The target is a bacterial polymerase nucleotidyl transferase domain-containing protein.

Target sequence: MNIKTVKEYEYYRKNWRDYSNRLKSEVLKVLPDAEVYVFGSVVRGNTHPTSDIDVLIVSREFKNIKKRIETHAQLRLLFLDIPFEFHLITPEKLPFYKKMAKGAIVRV

Starting nanobody, numbered sequentially along the chain: EVQLVESGGGLVQAGGSLRLSCAASGSTSNIGLMGWYRQAPGKQRVVVASITPGLRTEYSNSVKGRFTISRDNAKNTVYLQMNSLKPEDTAVYYCWLRTKGFRHYWGQGTQVTVSS

Here is the predicted structure of the unmutated complex.
């Protein structure tokens, strides 16, 4: 990762709430049932220069593995410039992520 | 305000090639991600390729290995080299960019038609 990319990532990490709201708007266009959460270091406030913005996208549609793979690819294309790390899950896995996050999780 | 103008579309035989160009003008100091979308008849507009200011690229699975996106930051121009074209690539192709302020700009579109 070069220094220009590190500086751009820092800008997006500082503004993660705004960009996460923008992400939610795009997701809802194709997945109306989706819930979007951000968790991890950006929520705790202890990021490193290479830290990602961990994003959890919850939808019943993701039980279809083809739909999950296609959605992940589309999000990567749309947000290539933002250091998102996408986690696409079905609703029954949400309690595990909430427990793992230990309170460092915010619904968008 | 940003204006986007595409060029390079047309009719081509399957297996052929086309190169699309798109120049951005106006208030171009805050341009971020640039890319290409396409919209086939009766379908939704979908992204096929994107490129960052640092020249990192990503492609949809349907065009990987056949299409190459590039950009000239000095000219604020993005290109799409389309090789090994197939009838399913037939669509209106739209240049697109997003500023760091998350403003979106679209070109008017250019028709690409691939005959069998």
């Amino acid at each position: 990762m070069n220094i220009k990319t590190v500086k751009e990532y820092e800008y997006y990490r500082k503004n993660w709430r705004d960009y996460s709201n923008r992400l939610k708007s795009e997701v809802l266009k194709v997945l109306p049932d989706a819930e979007v959460y951000v968790f991890g270091s950006v929520v705790r406030g202890n990021t490193h220069p290479t830290s990602d913005i961990d994003v959890l996208i919850v939808s019943r549609e993701f039980k279809n593995i083809k739909k999950r793979i296609e959605t992940h690819a589309q999000l990567r294309l749309l947000f290539l410039d933002i250091p998102f790390e996408f986690h696409l899950i079905t609703p029954e896995k949400l309690p595990f992520y909430k427990k793992m996050a230990k309170g460092a999780i915010v619904r968008v | 305000e940003v204006q986007l103008v595409e060029s390079g579309g047309g009719l081509v035989q399957a297996g052929g090639s086309l190169r699309l160009s798109c120049a951005a003008s106006g208030s171009t100091s805050n341009i971020g991600l640039m890319g290409w979308y396409r919209q086939a008849p009766g379908k939704q507009r979908v992204v096929v390729a994107s490129i960052t200011p640092g020249l990192r690229t990503e492609y949809s699975n349907s065009v990987k290995g056949r299409f190459t996106i590039s950009r000239d930051n000095a000219k604020n121009t993005v290109y799409l080299q389309m090789n090994s074209l197939k009838p399913e690539d037939t669509a209106v192709y739209y240049c697109w960019l997003r500023t760091k302020g998350f403003r979106h700009y679209w070109g008017q579109g250019t028709q690409v038609t691939v005959s069998s």

All structures and binding outcomes here are computed predictions rather than measurements.

Following L33D/K100T, the binder is predicted to bind the target much less tightly than the starting design. Originally, L33 in CDR1 rests against target L78 and D81, and the backbone of K100 in CDR3 hydrogen-bonds to target Y19. The variant cannot be placed reliably. An aspartate beside target D81 would replace nonpolar contact with charge repulsion, though either substitution could be responsible. The starting design remains the incumbent, the best so far and the parent of the next design.

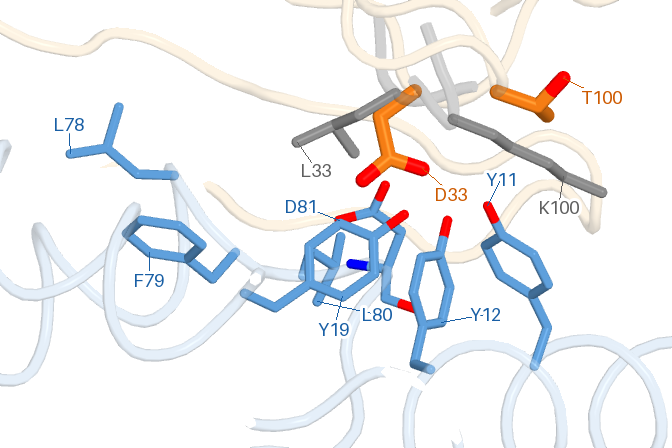
L33D/K100T laid onto the earlier pose, with old side chains in gray, new ones in orange and target residues, including Y19, L78 and D81, in blue. The close-ups each come from a single predicted structure, whose polar contacts are dashed; only those that persist from model to model count as bonds in the text.

The next design carries T52W/R56P, both in CDR2, and the prediction is greatly reduced binding. In the incumbent, T52 lies against target L80 and D81, while R56 hydrogen-bonds to the backbone of target L80, close to the like charge of target R76. No dependable pose emerges. Tryptophan may be too large, or proline, which cannot donate a hydrogen bond, may distort the loop. Neither is kept.

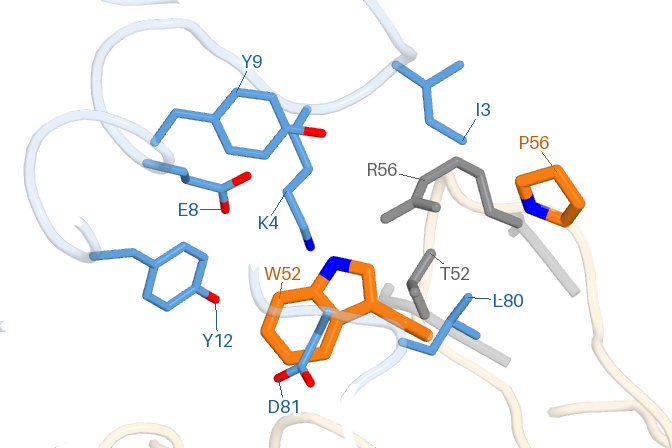
T52W/R56P with target Y9, L80 and D81.

The binder is changed by H104Q, with no net effect expected on binding. H104 in CDR3 has no consistent contact with the target, and the glutamine only grazes target E26. The position appears peripheral, and the incumbent stands.

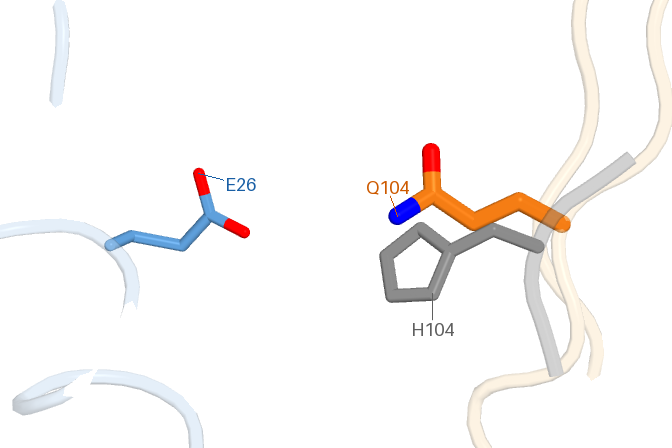
H104Q with target E26.

With P53Y, the binder is predicted to bind more tightly. The CDR2 proline only brushes target K4 and E8, whereas the tyrosine packs against K4 and its backbone hydrogen-bonds to E8. An aromatic ring suits the long aliphatic stem of a lysine, and replacing proline also frees a backbone NH, so both may contribute. This design becomes the incumbent.

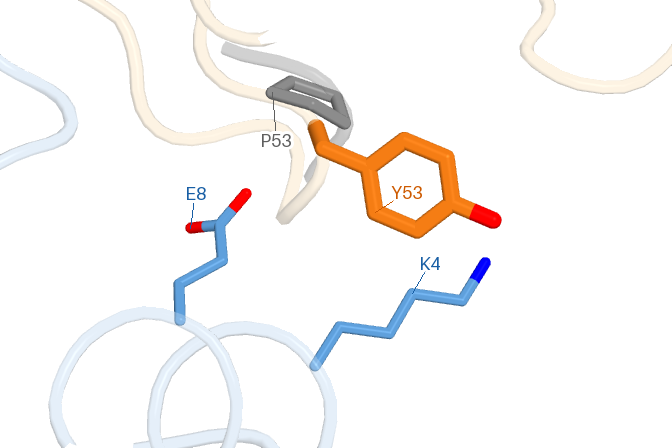
P53Y with target K4 and E8.

For F102Y, the predicted call is a large reduction in binding. F102 in CDR3 sits against target Y19, R22, F79 and I82, and the tyrosine keeps these partners except I82. Its added hydroxyl may be poorly accommodated in this largely nonpolar patch, shifting the ring. Phenylalanine is retained.

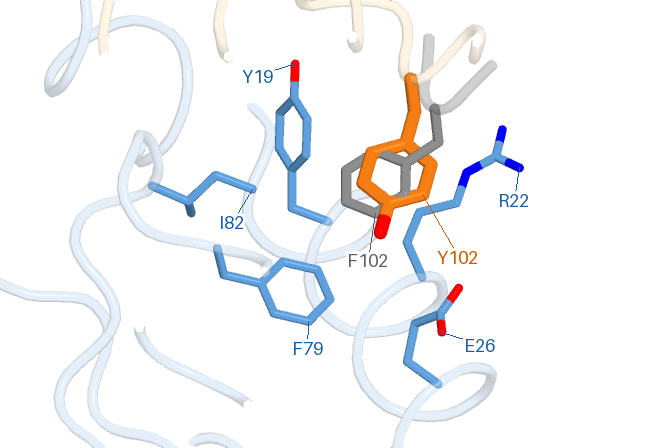
F102Y with target Y19, R22, F79 and I82.

The binder is changed by Y53I/R98K, and severe impairment of binding is predicted. In the incumbent, Y53 engages target K4 and E8, while R98 in CDR3 forms a salt bridge with target D81 and a hydrogen bond to the backbone of target L78. The variant has no reliable pose. Lysine keeps the charge but may be unable to serve both partners as a guanidinium group does. Loss of the Y53 ring could also matter, and both substitutions are dropped.

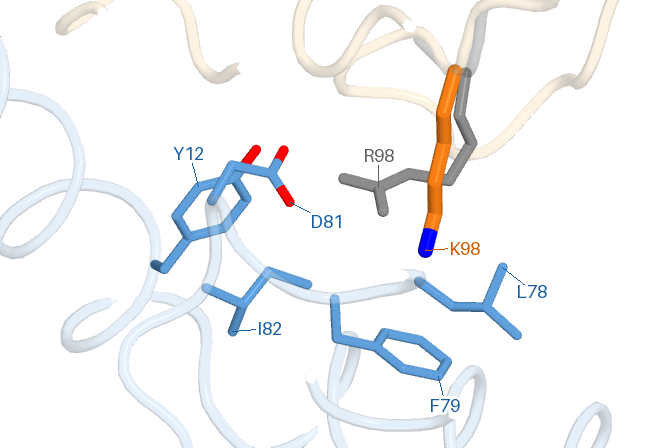
R98K laid onto the earlier pose, with target L78 and D81.

Following R98H, the binder is expected to bind far less tightly, and its position on the target becomes uncertain. Histidine is shorter than arginine and mostly neutral, so it probably cannot maintain the links to target D81 and L78. This single substitution shows the importance of R98, which stays.

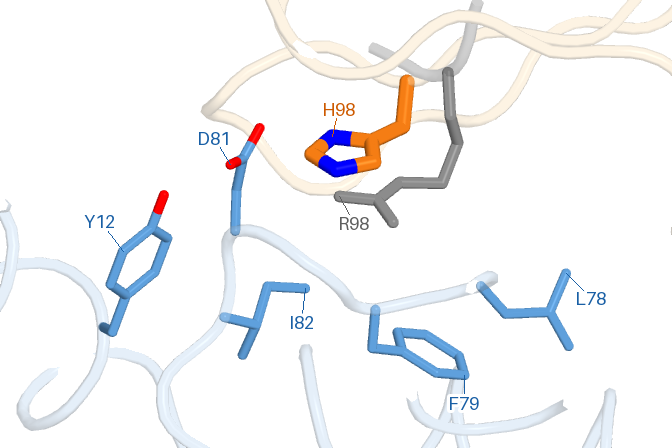
R98H with target L78 and D81.

The next design tests R56S, which is predicted to reduce binding. The arginine's hydrogen bond to the backbone of target L80 gives way to a glancing contact, and binder K100 loses the packing against target Y11 that it has in the incumbent. Serine is probably too short to reach the backbone. The substitution is discarded.

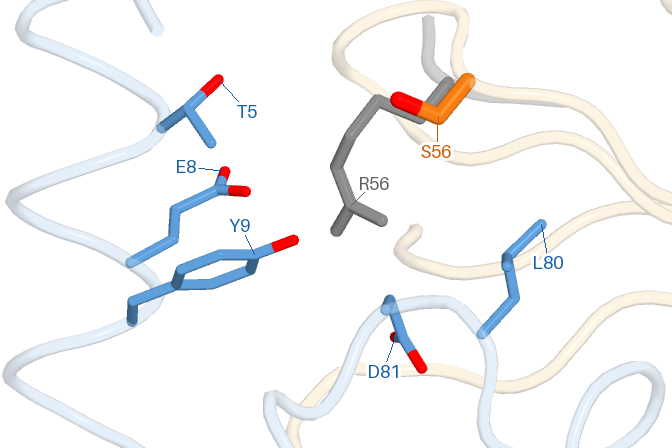
R56S with target Y9 and L80.

The binder is changed by R98N, and what follows in the prediction is a major impairment of binding. No trustworthy pose is obtained. Asparagine can donate hydrogen bonds, but it lacks the charge to pair with target D81 and probably the reach for the backbone of target L78. The incumbent is unchanged.

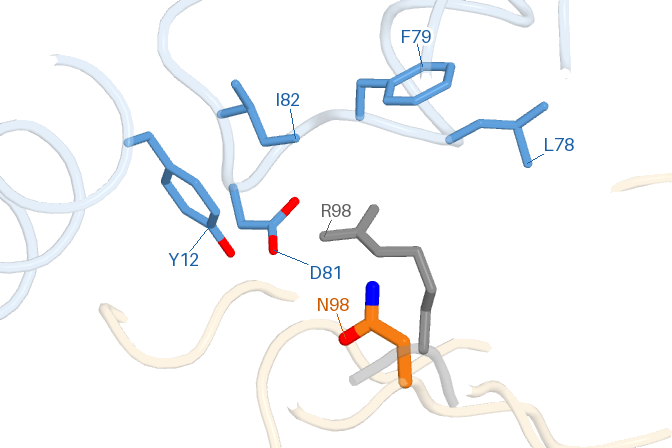
R98N laid onto the earlier pose, with target L78 and D81.

With R98V, the binder is predicted to bind much more weakly, again without a well-defined pose. A valine side chain can form neither the salt bridge nor the hydrogen bond. Together with the histidine and asparagine results, this suggests a need for a long, positively charged donor, and arginine is kept.

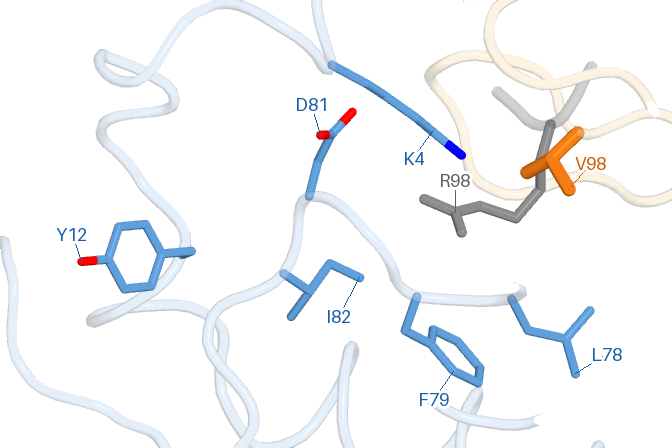
R98V with target L78 and D81.

For L33T, the predicted call is sharply reduced binding. The leucine packs against target L78 and D81, whereas the threonine variant cannot be positioned with confidence. A shorter, more polar side chain probably leaves L78 poorly covered, which would also fit the earlier design containing L33D. Leucine stays.

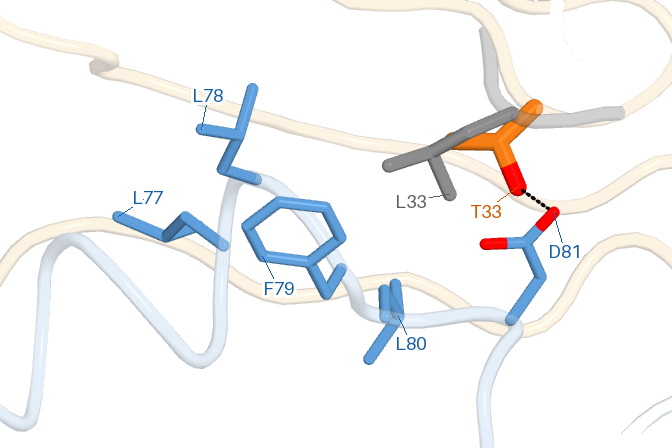
L33T with target L78 and D81.

The binder is changed by G54I/K100L, with a large impairment of binding expected. G54 in CDR2 makes a backbone hydrogen bond to target N2, and the isoleucine instead packs against target T5. L100 preserves the lysine's packing against target Y11 and Y12 and its backbone hydrogen bond to target Y19. The altered contacts hint at position 54, but loss of the lysine's charge cannot be excluded. Neither substitution is carried forward.

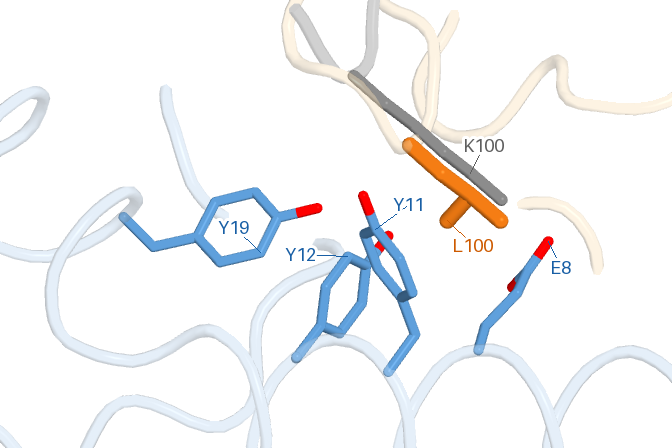
K100L with target Y11, Y12 and Y19.

Following T52L/G54Y, the binder is predicted to bind far less tightly. L52 contacts target L80 and D81 as the threonine does. Y54 exchanges the glycine's bond to target N2 for packing and a hydrogen bond with target E8, which also gains a salt bridge from binder K100. However, binder Y53 loses target K4, binder R56 loses its bond to target L80, and K100 loses target Y11. Added bulk at either position may displace CDR2, costing more than the new contacts return. The incumbent stands.

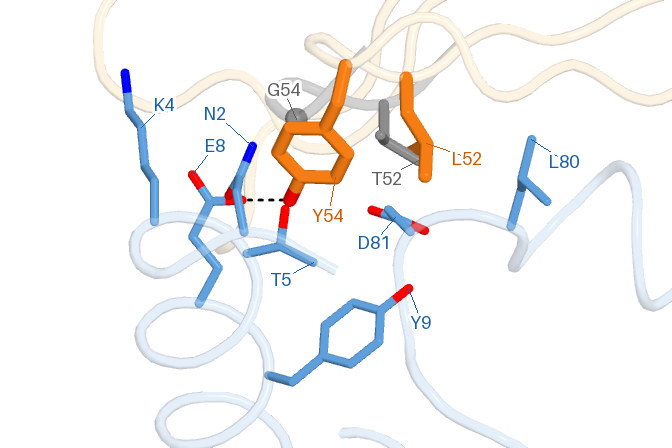
T52L/G54Y with target N2, E8, L80 and D81.

The next design carries R56W/K100I, and the prediction is greatly reduced binding. It has no reliable pose to compare with the incumbent, where R56 bonds to target L80 and K100 engages target Y11, Y12 and Y19. Both long, flexible cations become stiffer hydrophobic residues, and their effects cannot be separated. The pair is dropped.

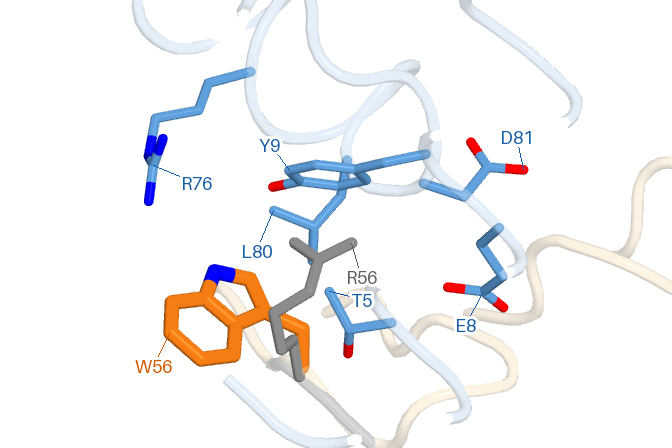
R56W laid onto the earlier pose, with target Y9, R76 and L80.

The binder is changed by R56N, and impaired binding is predicted. The asparagine makes only marginal contact with target T5 and L80, and the hydrogen bond to the L80 backbone is lost. As with serine, polarity without reach seems insufficient, so arginine remains.

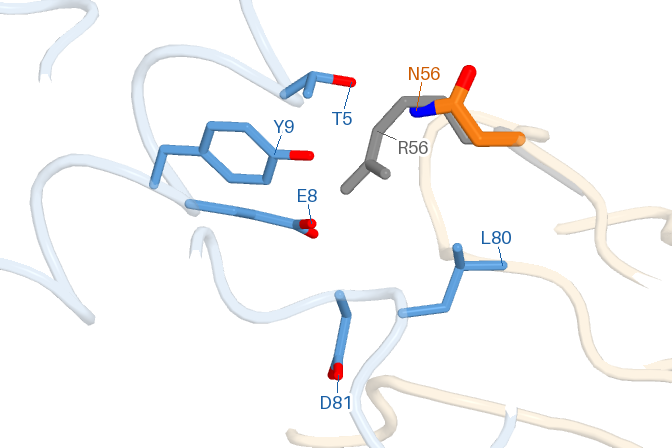
R56N with target T5 and L80.

With S50T/H104Q, the binder is expected to bind more tightly. S50 in CDR2 packs against target L77 and hydrogen-bonds to its backbone, and T50 keeps the bond, though not the packing in this model. Q104 lacks even the histidine's faint contact with target E26. H104Q alone was neutral on an earlier background, which points to S50T, but the contacts do not explain the gain. Both substitutions join P53Y in the new incumbent.

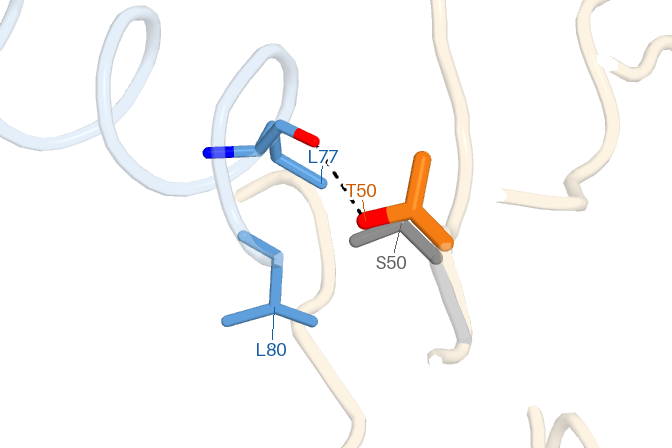
S50T with target L77 and L80.

For F102W, the predicted call is enhanced binding. The tryptophan contacts target Y19, R22, F79 and I82, just as the phenylalanine does. Its broader ring probably covers this patch more fully, and unlike tyrosine it has no projecting hydroxyl and retains I82. This design becomes the incumbent.

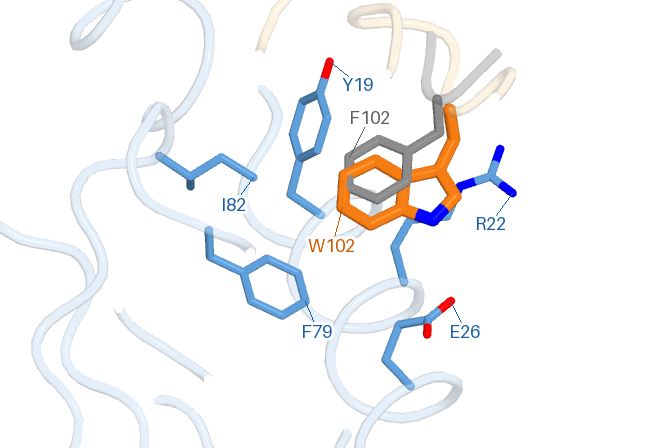
F102W with target Y19, R22, F79 and I82.

The binder is changed by L33F/T50W, and severe impairment of binding is predicted. In the incumbent, L33 rests against target L78 and D81, while T50 both packs against target L77 and bonds to its backbone. The variant has no credible pose. Large rings at these positions may crowd the same stretch of the target, and tryptophan also removes the threonine hydroxyl. Neither is kept.

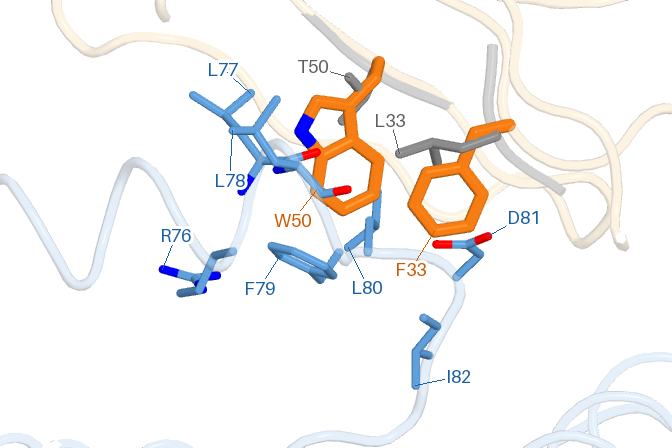
L33F/T50W laid onto the earlier pose, with target L77, L78 and D81.

The best design overall carries S50T/P53Y/F102W/H104Q. It has a confidently modelled interface and is predicted to bind far more tightly than the starting nanobody.

Final sequence: EVQLVESGGGLVQAGGSLRLSCAASGSTSNIGLMGWYRQAPGKQRVVVATITYGLRTEYSNSVKGRFTISRDNAKNTVYLQMNSLKPEDTAVYYCWLRTKGWRQYWGQGTQVTVSS

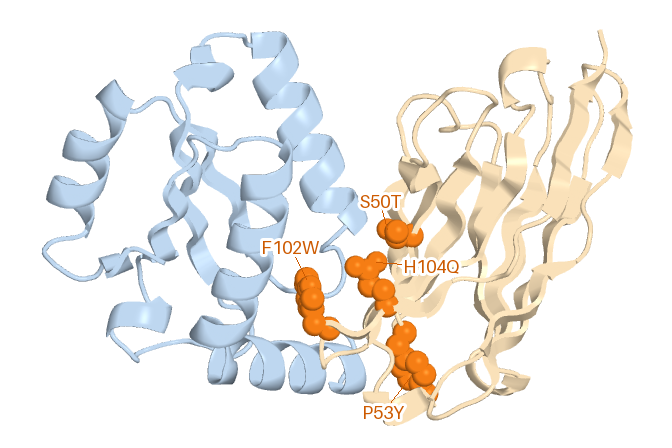
The final complex, with the target in pale blue, the binder in pale orange and side chains that differ from the start as orange spheres.

The predictions favor a binder that grips target R76 to I82, where a helix runs into a loop, combining nonpolar packing with hydrogen bonds to the backbone. Binder position 98 calls for arginine to link target D81 and L78, and position 33 favors leucine against the same pair. Position 50 suits a small hydroxyl residue, probably threonine, at target L77. Position 56 favors a long donor: in the final model, its arginine reaches the backbone of target L80 and also packs against and hydrogen-bonds to target Y9. Binder V47, against target L77 and L78, and binder E58, salt-bridged to target R76, support this region but are never varied.

Around this core, the predicted gains come from aromatic residues: tyrosine at binder position 53 against target K4, and tryptophan at 102 against target Y19, R22, F79 and I82. Binder K100 covers target Y11 and Y12, while position 104 appears to matter little. The predictions argue against replacing R98, shortening R56 or L33, and placing tyrosine at 102. They also disfavor bulk at 33, 50, 52 and 54 and loss of K100, although that evidence comes only from paired substitutions.